The starting design is a 73-residue minibinder that lays two helices against a Holliday junction resolvase from Alphaproteobacteria.

Target: MTAIGFNISKGAIWSCVLDGTRTAPEFRDLGRQRFNPDQPRPELANYFKQVLGEIIDRVPSPRIAYRLTLNAKSADQVAYLCFPFGILNLVAHERGLAIDQFTTASFSKKALGFSGDRLDACDTIKGRPDNWDRDAKLAALSAWMVLDG

Starting design: QNFPSAEELAAFLYGELNNVAADALRDTSDLGDIDRADRLIDEFSSQAEDLAAAGDPEGIVRLFDEYRRRLLQ

Predicted structure:
């Protein structure tokens, strides 16, 4: 089965496609699409809808997951931290696809069965890139959470 | 605090650290500040999980105090 994990922050969309199972995840693809977080919100919403849809449409019947960056406590924080994920939920809904949300704490040893550091655990994924960074790994961890256990 | 386990304490303090970050960043749109807070909270989460597995709730509280201080700097 195939999962897509999203990590959206720092003016970029990181996406990771995993196959396999939670005990035996397998790397398929990694993407990074930049955006201007200061762009007017209607234009940014249109951009997210287009790009997230394109990423999802390349994978047959994926499960979708994403990682939230920080809690939002104000209207401005909702606009910066939650907005892209609202569009992601719409895109998933339009396609009849399951979608789950996580925080970094969700990526635990209990949930995923790794030992040591969670980011280092990503380096055990079969076929993984040699030099992927923290943001790519957070997308991978999100996909990993929704693979069949 | 009435936590049945070190794991529940860690989860509670993770949430509290996120709340501290959200309050401190309420009026900012600086992506560098947001990224720094995100990284500090991730570091706390990873270390708190290890301390919870070791059954060390006092260590988790000390770790929280350290990361709260760093976050507010």

The binder's first helix runs past the target's N71, K73 and Q77 and rests Y14 against the target's T103 and A105. Its second helix offers acidic side chains to the target's basic K10, R67, K109, R118 and R134. All structures and binding effects here come from computation, not experiment. Each candidate is built on the running best, initially this design.

The first candidate makes N to L at position 19, where the asparagine hydrogen-bonds to the target's N71 and leans on K73. I'd call it a predicted loser for binding. No reliable bound structure emerges, but leucine's side chain cannot hydrogen-bond, which may explain the loss.

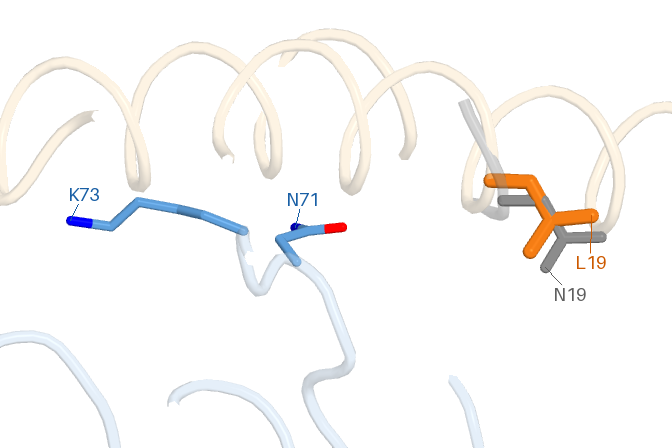
N to L at position 19, with the old side chain gray, the new one orange and the target's N71 and K73 blue. Each close-up shows one of several predicted models, with close polar atoms joined by dashes; only those that persist from model to model count as bonds in the text.

The next pairs I to W at position 34 with D to Q at position 42. The isoleucine grazes the target's L70 and L81, while the aspartate meets its T104 and forms a salt bridge with R134. Predicted affinity drops sharply. With both edits together and no trustworthy placement, neither can be singled out.

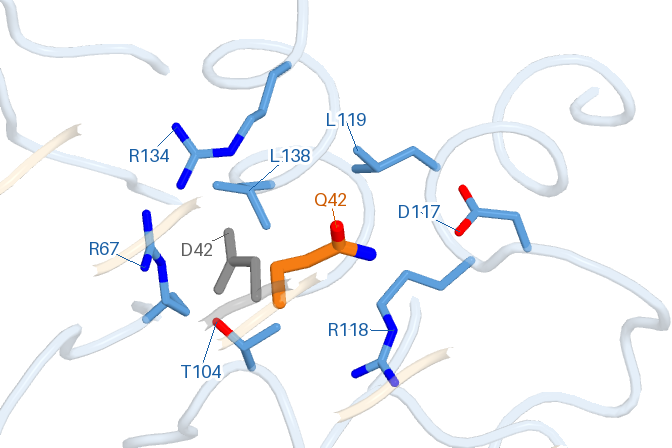
D to Q at position 42, near the target's R67, T104 and R134.

The same binder residues now undergo I to K at position 34 and D to N at position 42. Carrying these, the binder is severely impaired in modelled binding, and its position is again uncertain. A charge beside the target's leucines could be costly, though lysine's share cannot be separated.

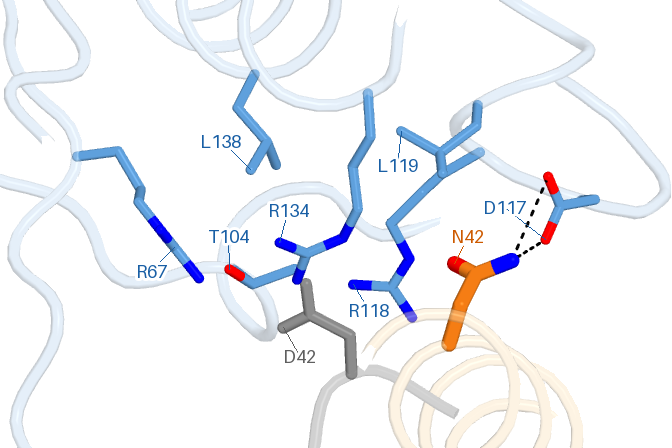
D to N at position 42, near the target's R67, T104 and R134.

R to K at position 26 changes a first-helix residue lying against the target's K73. This variant is expected to roughly equal the running best. The lysine skims the target's S74 and Q77, and the binder's S29 leaves the target's Y80, suggesting that the lost contacts contribute little.

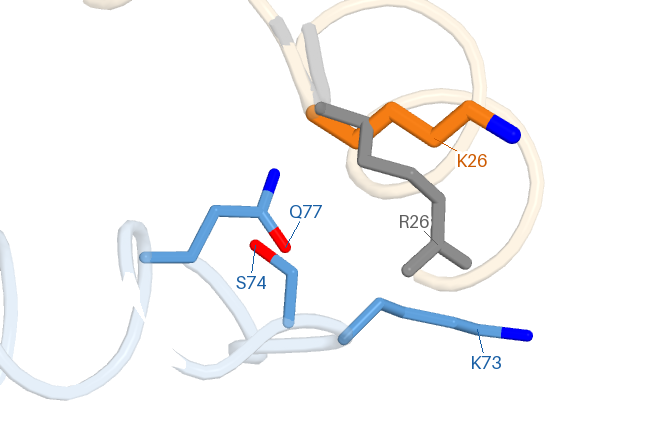
R to K at position 26, beside the target's K73, S74 and Q77.

Y to F at position 14 comes with D to N at position 38. The tyrosine covers the target's T103 and A105; the aspartate bridges its R67 and R134 and touches T69. Expected binding is greatly diminished, with no dependable structure. Neutralizing an acid between arginines is a plausible cause, but the missing tyrosine hydroxyl may also matter.

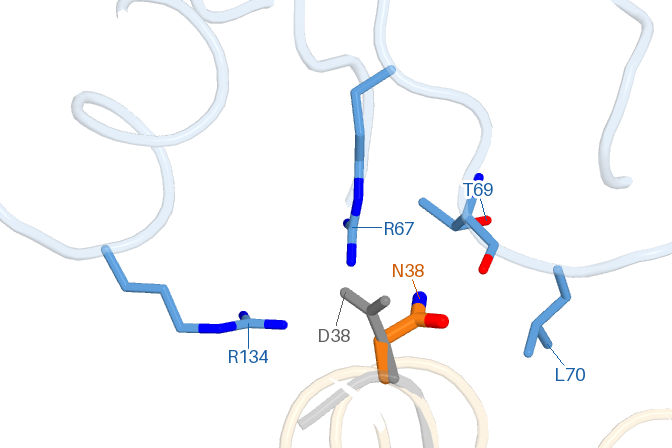
D to N at position 38, among the target's R67, T69 and R134.

S to Y at position 46 enlarges a second-helix residue that just reaches the target's D117 and R118. With this edit, the binder is predicted to hold on more loosely. The tyrosine cannot be placed with confidence, so the contacts offer no explanation.

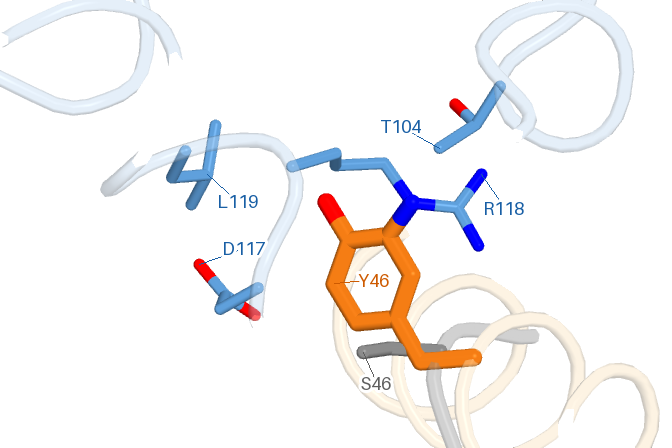
S to Y at position 46, near the target's T104, D117, R118 and L119.

Y to R at position 14 replaces the ring resting on the target's T103 and A105. I'd expect a loser for binding here. No clear arrangement results, but that small, uncharged patch probably suits a flat ring better than a flexible cation.

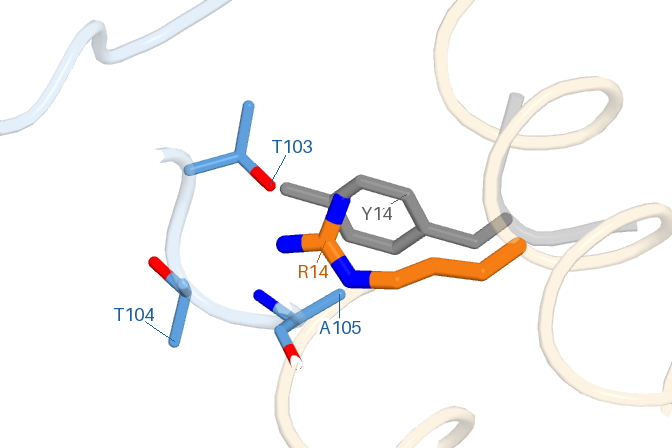
Y to R at position 14, beside the target's T103, T104 and A105.

D to E at position 35 lengthens the acid that forms a salt bridge with the target's K10. The result is a predicted affinity loss, without a settled structure. Since the charge is unchanged, reach or flexibility is the likely problem.

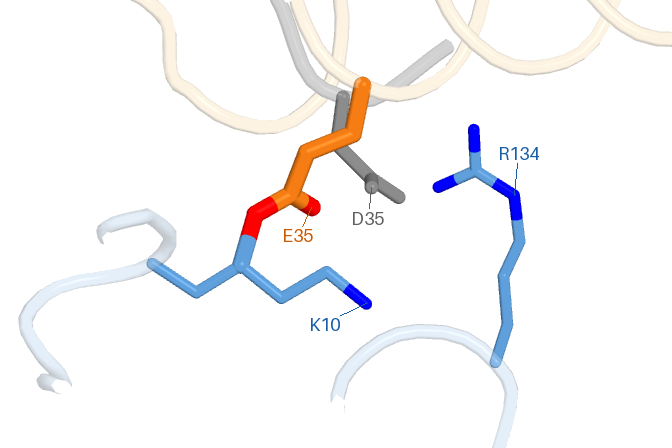
D to E at position 35, near the target's K10 and R134.

S to A at position 46 removes the hydroxyl at the fringe of the target's D117 and R118. Carrying it, the binder is essentially unchanged in computed binding. Alanine still brushes R118, so the hydroxyl seems dispensable. The starting design remains the running best.

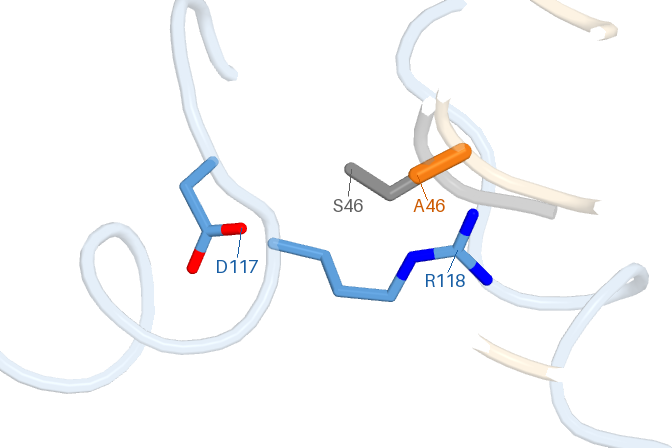
S to A at position 46, beside the target's D117 and R118.

E to D at position 49 shortens an acid that contacts the target's S108 and K109, hydrogen-bonds to the K109 backbone and pairs with R118. The variant is expected to surpass the running best, and it is carried forward. Aspartate keeps the S108 and K109 contacts but moves its salt bridge to K109. Elsewhere, the binder's N18 gains contact with the target's L70 and N71, so the shorter acid may let the whole binder seat better.

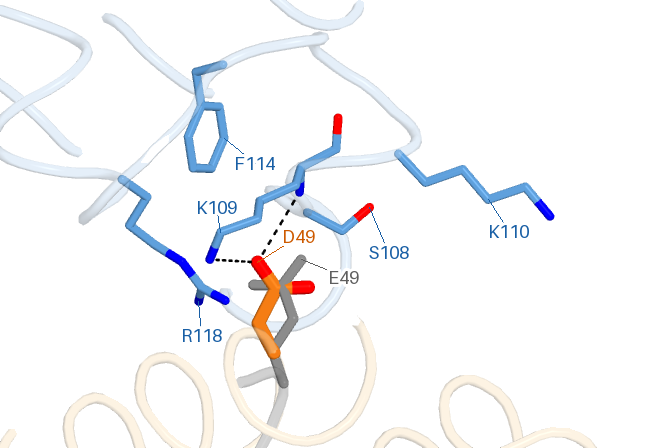
E to D at position 49, among the target's S108, K109 and R118.

The next candidate combines S to A at position 45, S to W at position 46 and A to D at position 53. In the running best, these serines hydrogen-bond to the target's R118 and D117 respectively, and the alanine scarcely reaches its K109. Expected binding is improved, and all three edits stay.

The binder's W46 nestles among the target's T104, D117, R118, L119 and L138 and hydrogen-bonds to the T104 backbone. Its A45 meets the target's A105, and its D53 and D49 form salt bridges with the target's K109 and R118 respectively. Tryptophan's shape and ring NH may offer a fit that tyrosine lacks, but the surrounding residues differ too, so the credit belongs to the group.

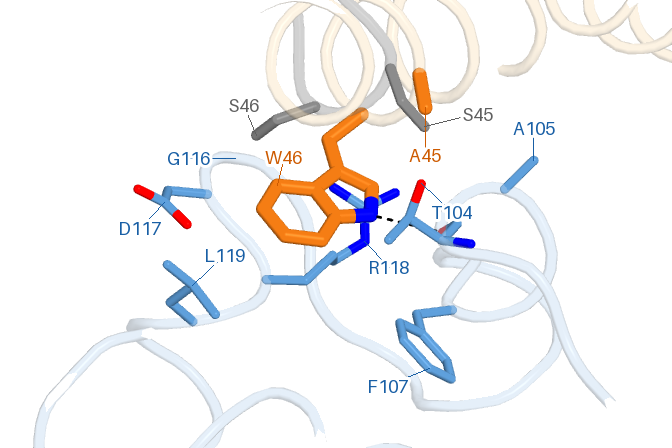
S to W at position 46 and S to A at position 45, near the target's T104, A105, R118 and L119.

S to N at position 29, in the binder's loop, accompanies I to Q at position 34. Both old residues touch the target's Y80, the serine only faintly. I'd call the pair neutral for predicted binding. The asparagine grazes the target's Q77 and the glutamine its N71, Y80 and L81, apparently too lightly to help. Neither is kept.

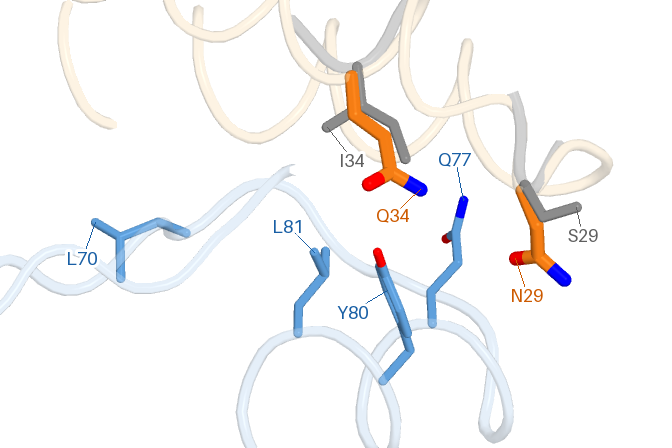
I to Q at position 34 and S to N at position 29, near the target's Q77, Y80 and L81.

D to N at position 53 neutralizes the acid paired with the target's K109. Predicted affinity stays about level. The salt bridge disappears, leaving a glancing contact, so it probably adds little by itself. The running best keeps D53.

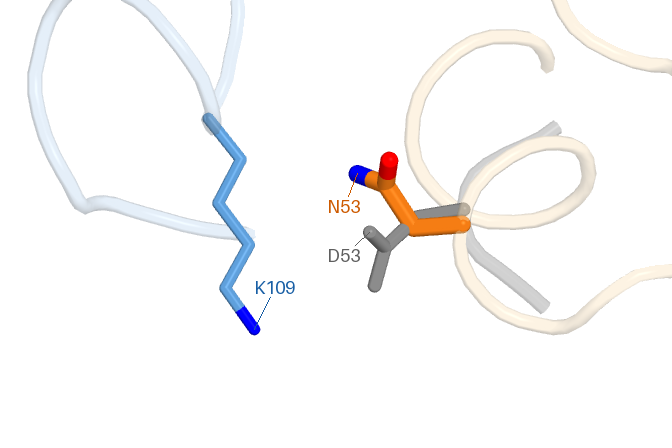
D to N at position 53, beside the target's K109.

E to R at position 7 reverses a first-helix charge just within reach of the target's K110. Carrying this edit, the binder is impaired in modelled binding. Arginine finds no lasting partner, and repulsion from the lysine may be responsible, since charges interact even without close contact.

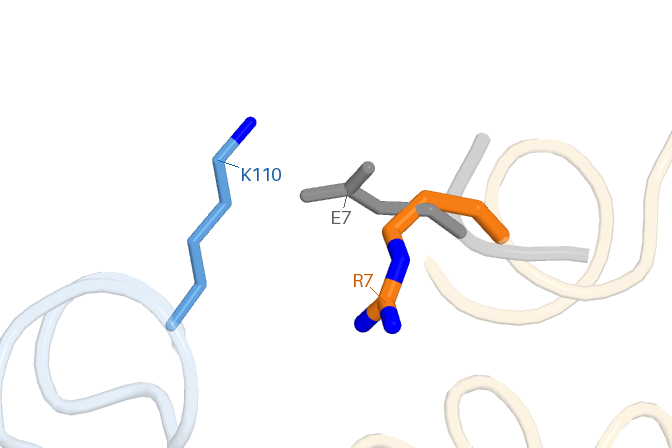
E to R at position 7, near the target's K110.

S to R at position 29 and I to Y at position 34 revisit the residues beside the target's Y80. This variant is expected to outdo the running best, and takes its place. The binder's Y34 lies against the target's L70, Y80 and L81. Its R29 touches Y80 too and forms salt bridges with the target's D38 and D76, despite approaching the target's R41. Fuller hydrophobic coverage, new charge pairs or both could account for the gain.

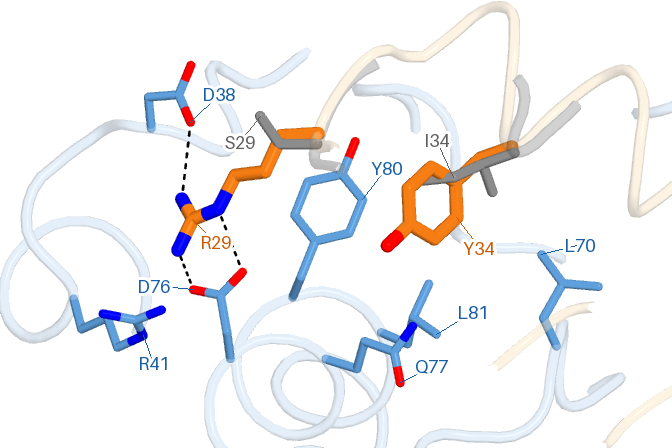
I to Y at position 34 and S to R at position 29, among the target's D38, L70, D76, Y80 and L81.

A to L at position 22 comes with R to W at position 26. The alanine sits against the target's N71 and K73, its backbone hydrogen-bonded to Q77, while the arginine skims the target's K73, S74 and Q77. With both edits, the binder is predicted to bind more loosely. Leucine reaches the target's L70, but tryptophan only brushes Q77. The binder's N19 loses its hold on N71 and K73, and its R29 parts from the target's D38. The added bulk may disturb the seating.

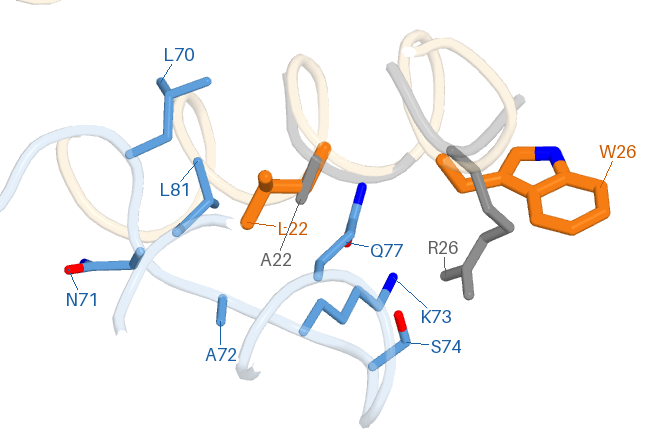
A to L at position 22 and R to W at position 26, along the target's L70, N71, K73 and Q77.

N to Q at position 18 extends an amide that touches the target's N71 and hydrogen-bonds to its backbone. I'd call the prediction a draw, and N18 stays. Glutamine preserves that bond and reaches the target's L70, but the binder's N19 and A22 lose contacts with N71, perhaps cancelling the benefit.

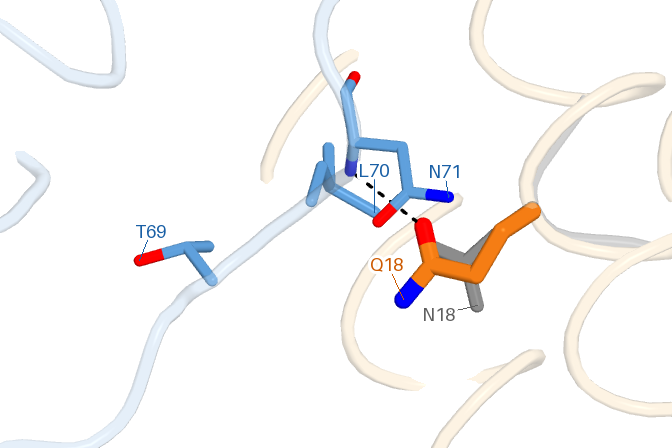
N to Q at position 18, beside the target's T69, L70 and N71.

D to T at position 42 replaces the acid that hydrogen-bonds to the target's T104 and pairs with R134. Predicted affinity rises, and the edit is kept. Threonine hydrogen-bonds to both partners, while the binder's W46 gains contact with the target's F107 and L141. A compact polar residue may let the tryptophan settle deeper. Losing this charge is therefore unlikely to explain, by itself, the earlier results with glutamine and asparagine.

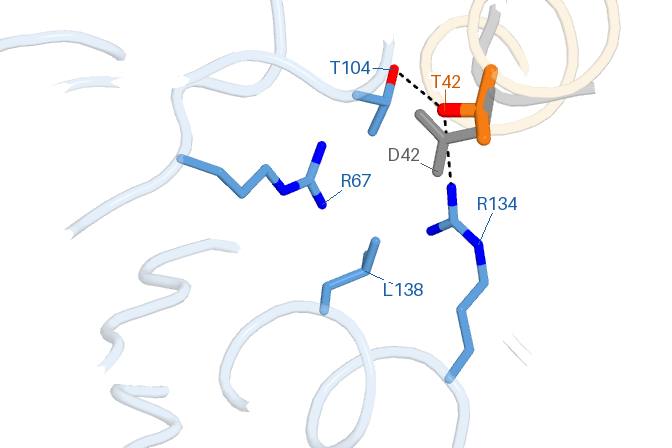
D to T at position 42, among the target's R67, T104, R134 and L138.

R to L at position 26 removes a positive charge now close to the target's K73. Carrying it, the binder is about unchanged in computed binding, so R26 stays. Leucine makes only passing contact with the target's K73, S74 and Q77, and any repulsion it relieves is presumably mild.

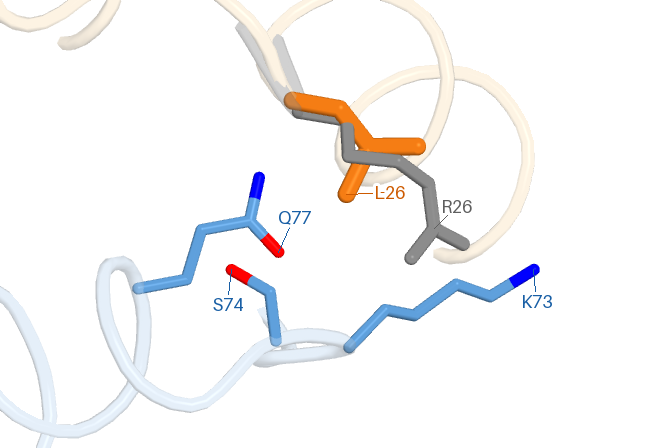
R to L at position 26, beside the target's K73, S74 and Q77.

The overall best design is: QNFPSAEELAAFLYGELNNVAADALRDTRDLGDYDRADRLITEFAWQADDLADAGDPEGIVRLFDEYRRRLLQ

It differs from the start by carrying R29, Y34, T42, A45, W46, D49 and D53. Its predicted binding is far better, and its interface is modelled with confidence. R29's earlier salt bridges do not appear in that interface, so its contribution remains uncertain.

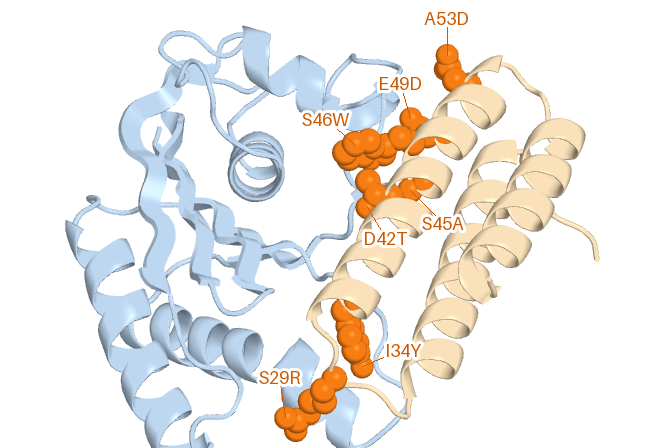
The final complex, with the target pale blue, the binder pale orange and side chains that differ from the start as orange spheres.

Against this target, the predictions favor a second helix that combines short acids with well-fitted aromatics. The binder's D35 pairs with the target's K10, its D38 with R67 and R134, and its D49 and D50 with the region around K109 and R118. Its Y34 covers the target's L70, Y80 and L81, and its W46 lies among F107, L119 and L141, although both rings arrive with other edits. Position 42 favors threonine, which hydrogen-bonds without a charge. On the first helix, the predictions favor keeping acidic E7, aromatic Y14 and polar N19, while positions 18, 26 and 53 tolerate the single edits tried.

The predictions disfavor arginine at binder position 7 or 14, leucine at 19, the longer acid at 35 or 49, and added bulk at 22 and 26 together. Tyrosine at 46 fares poorly in the starting design, so an aromatic ring alone is not enough. The combinations most strongly disfavored are F14 with N38, W34 with Q42, and K34 with N42.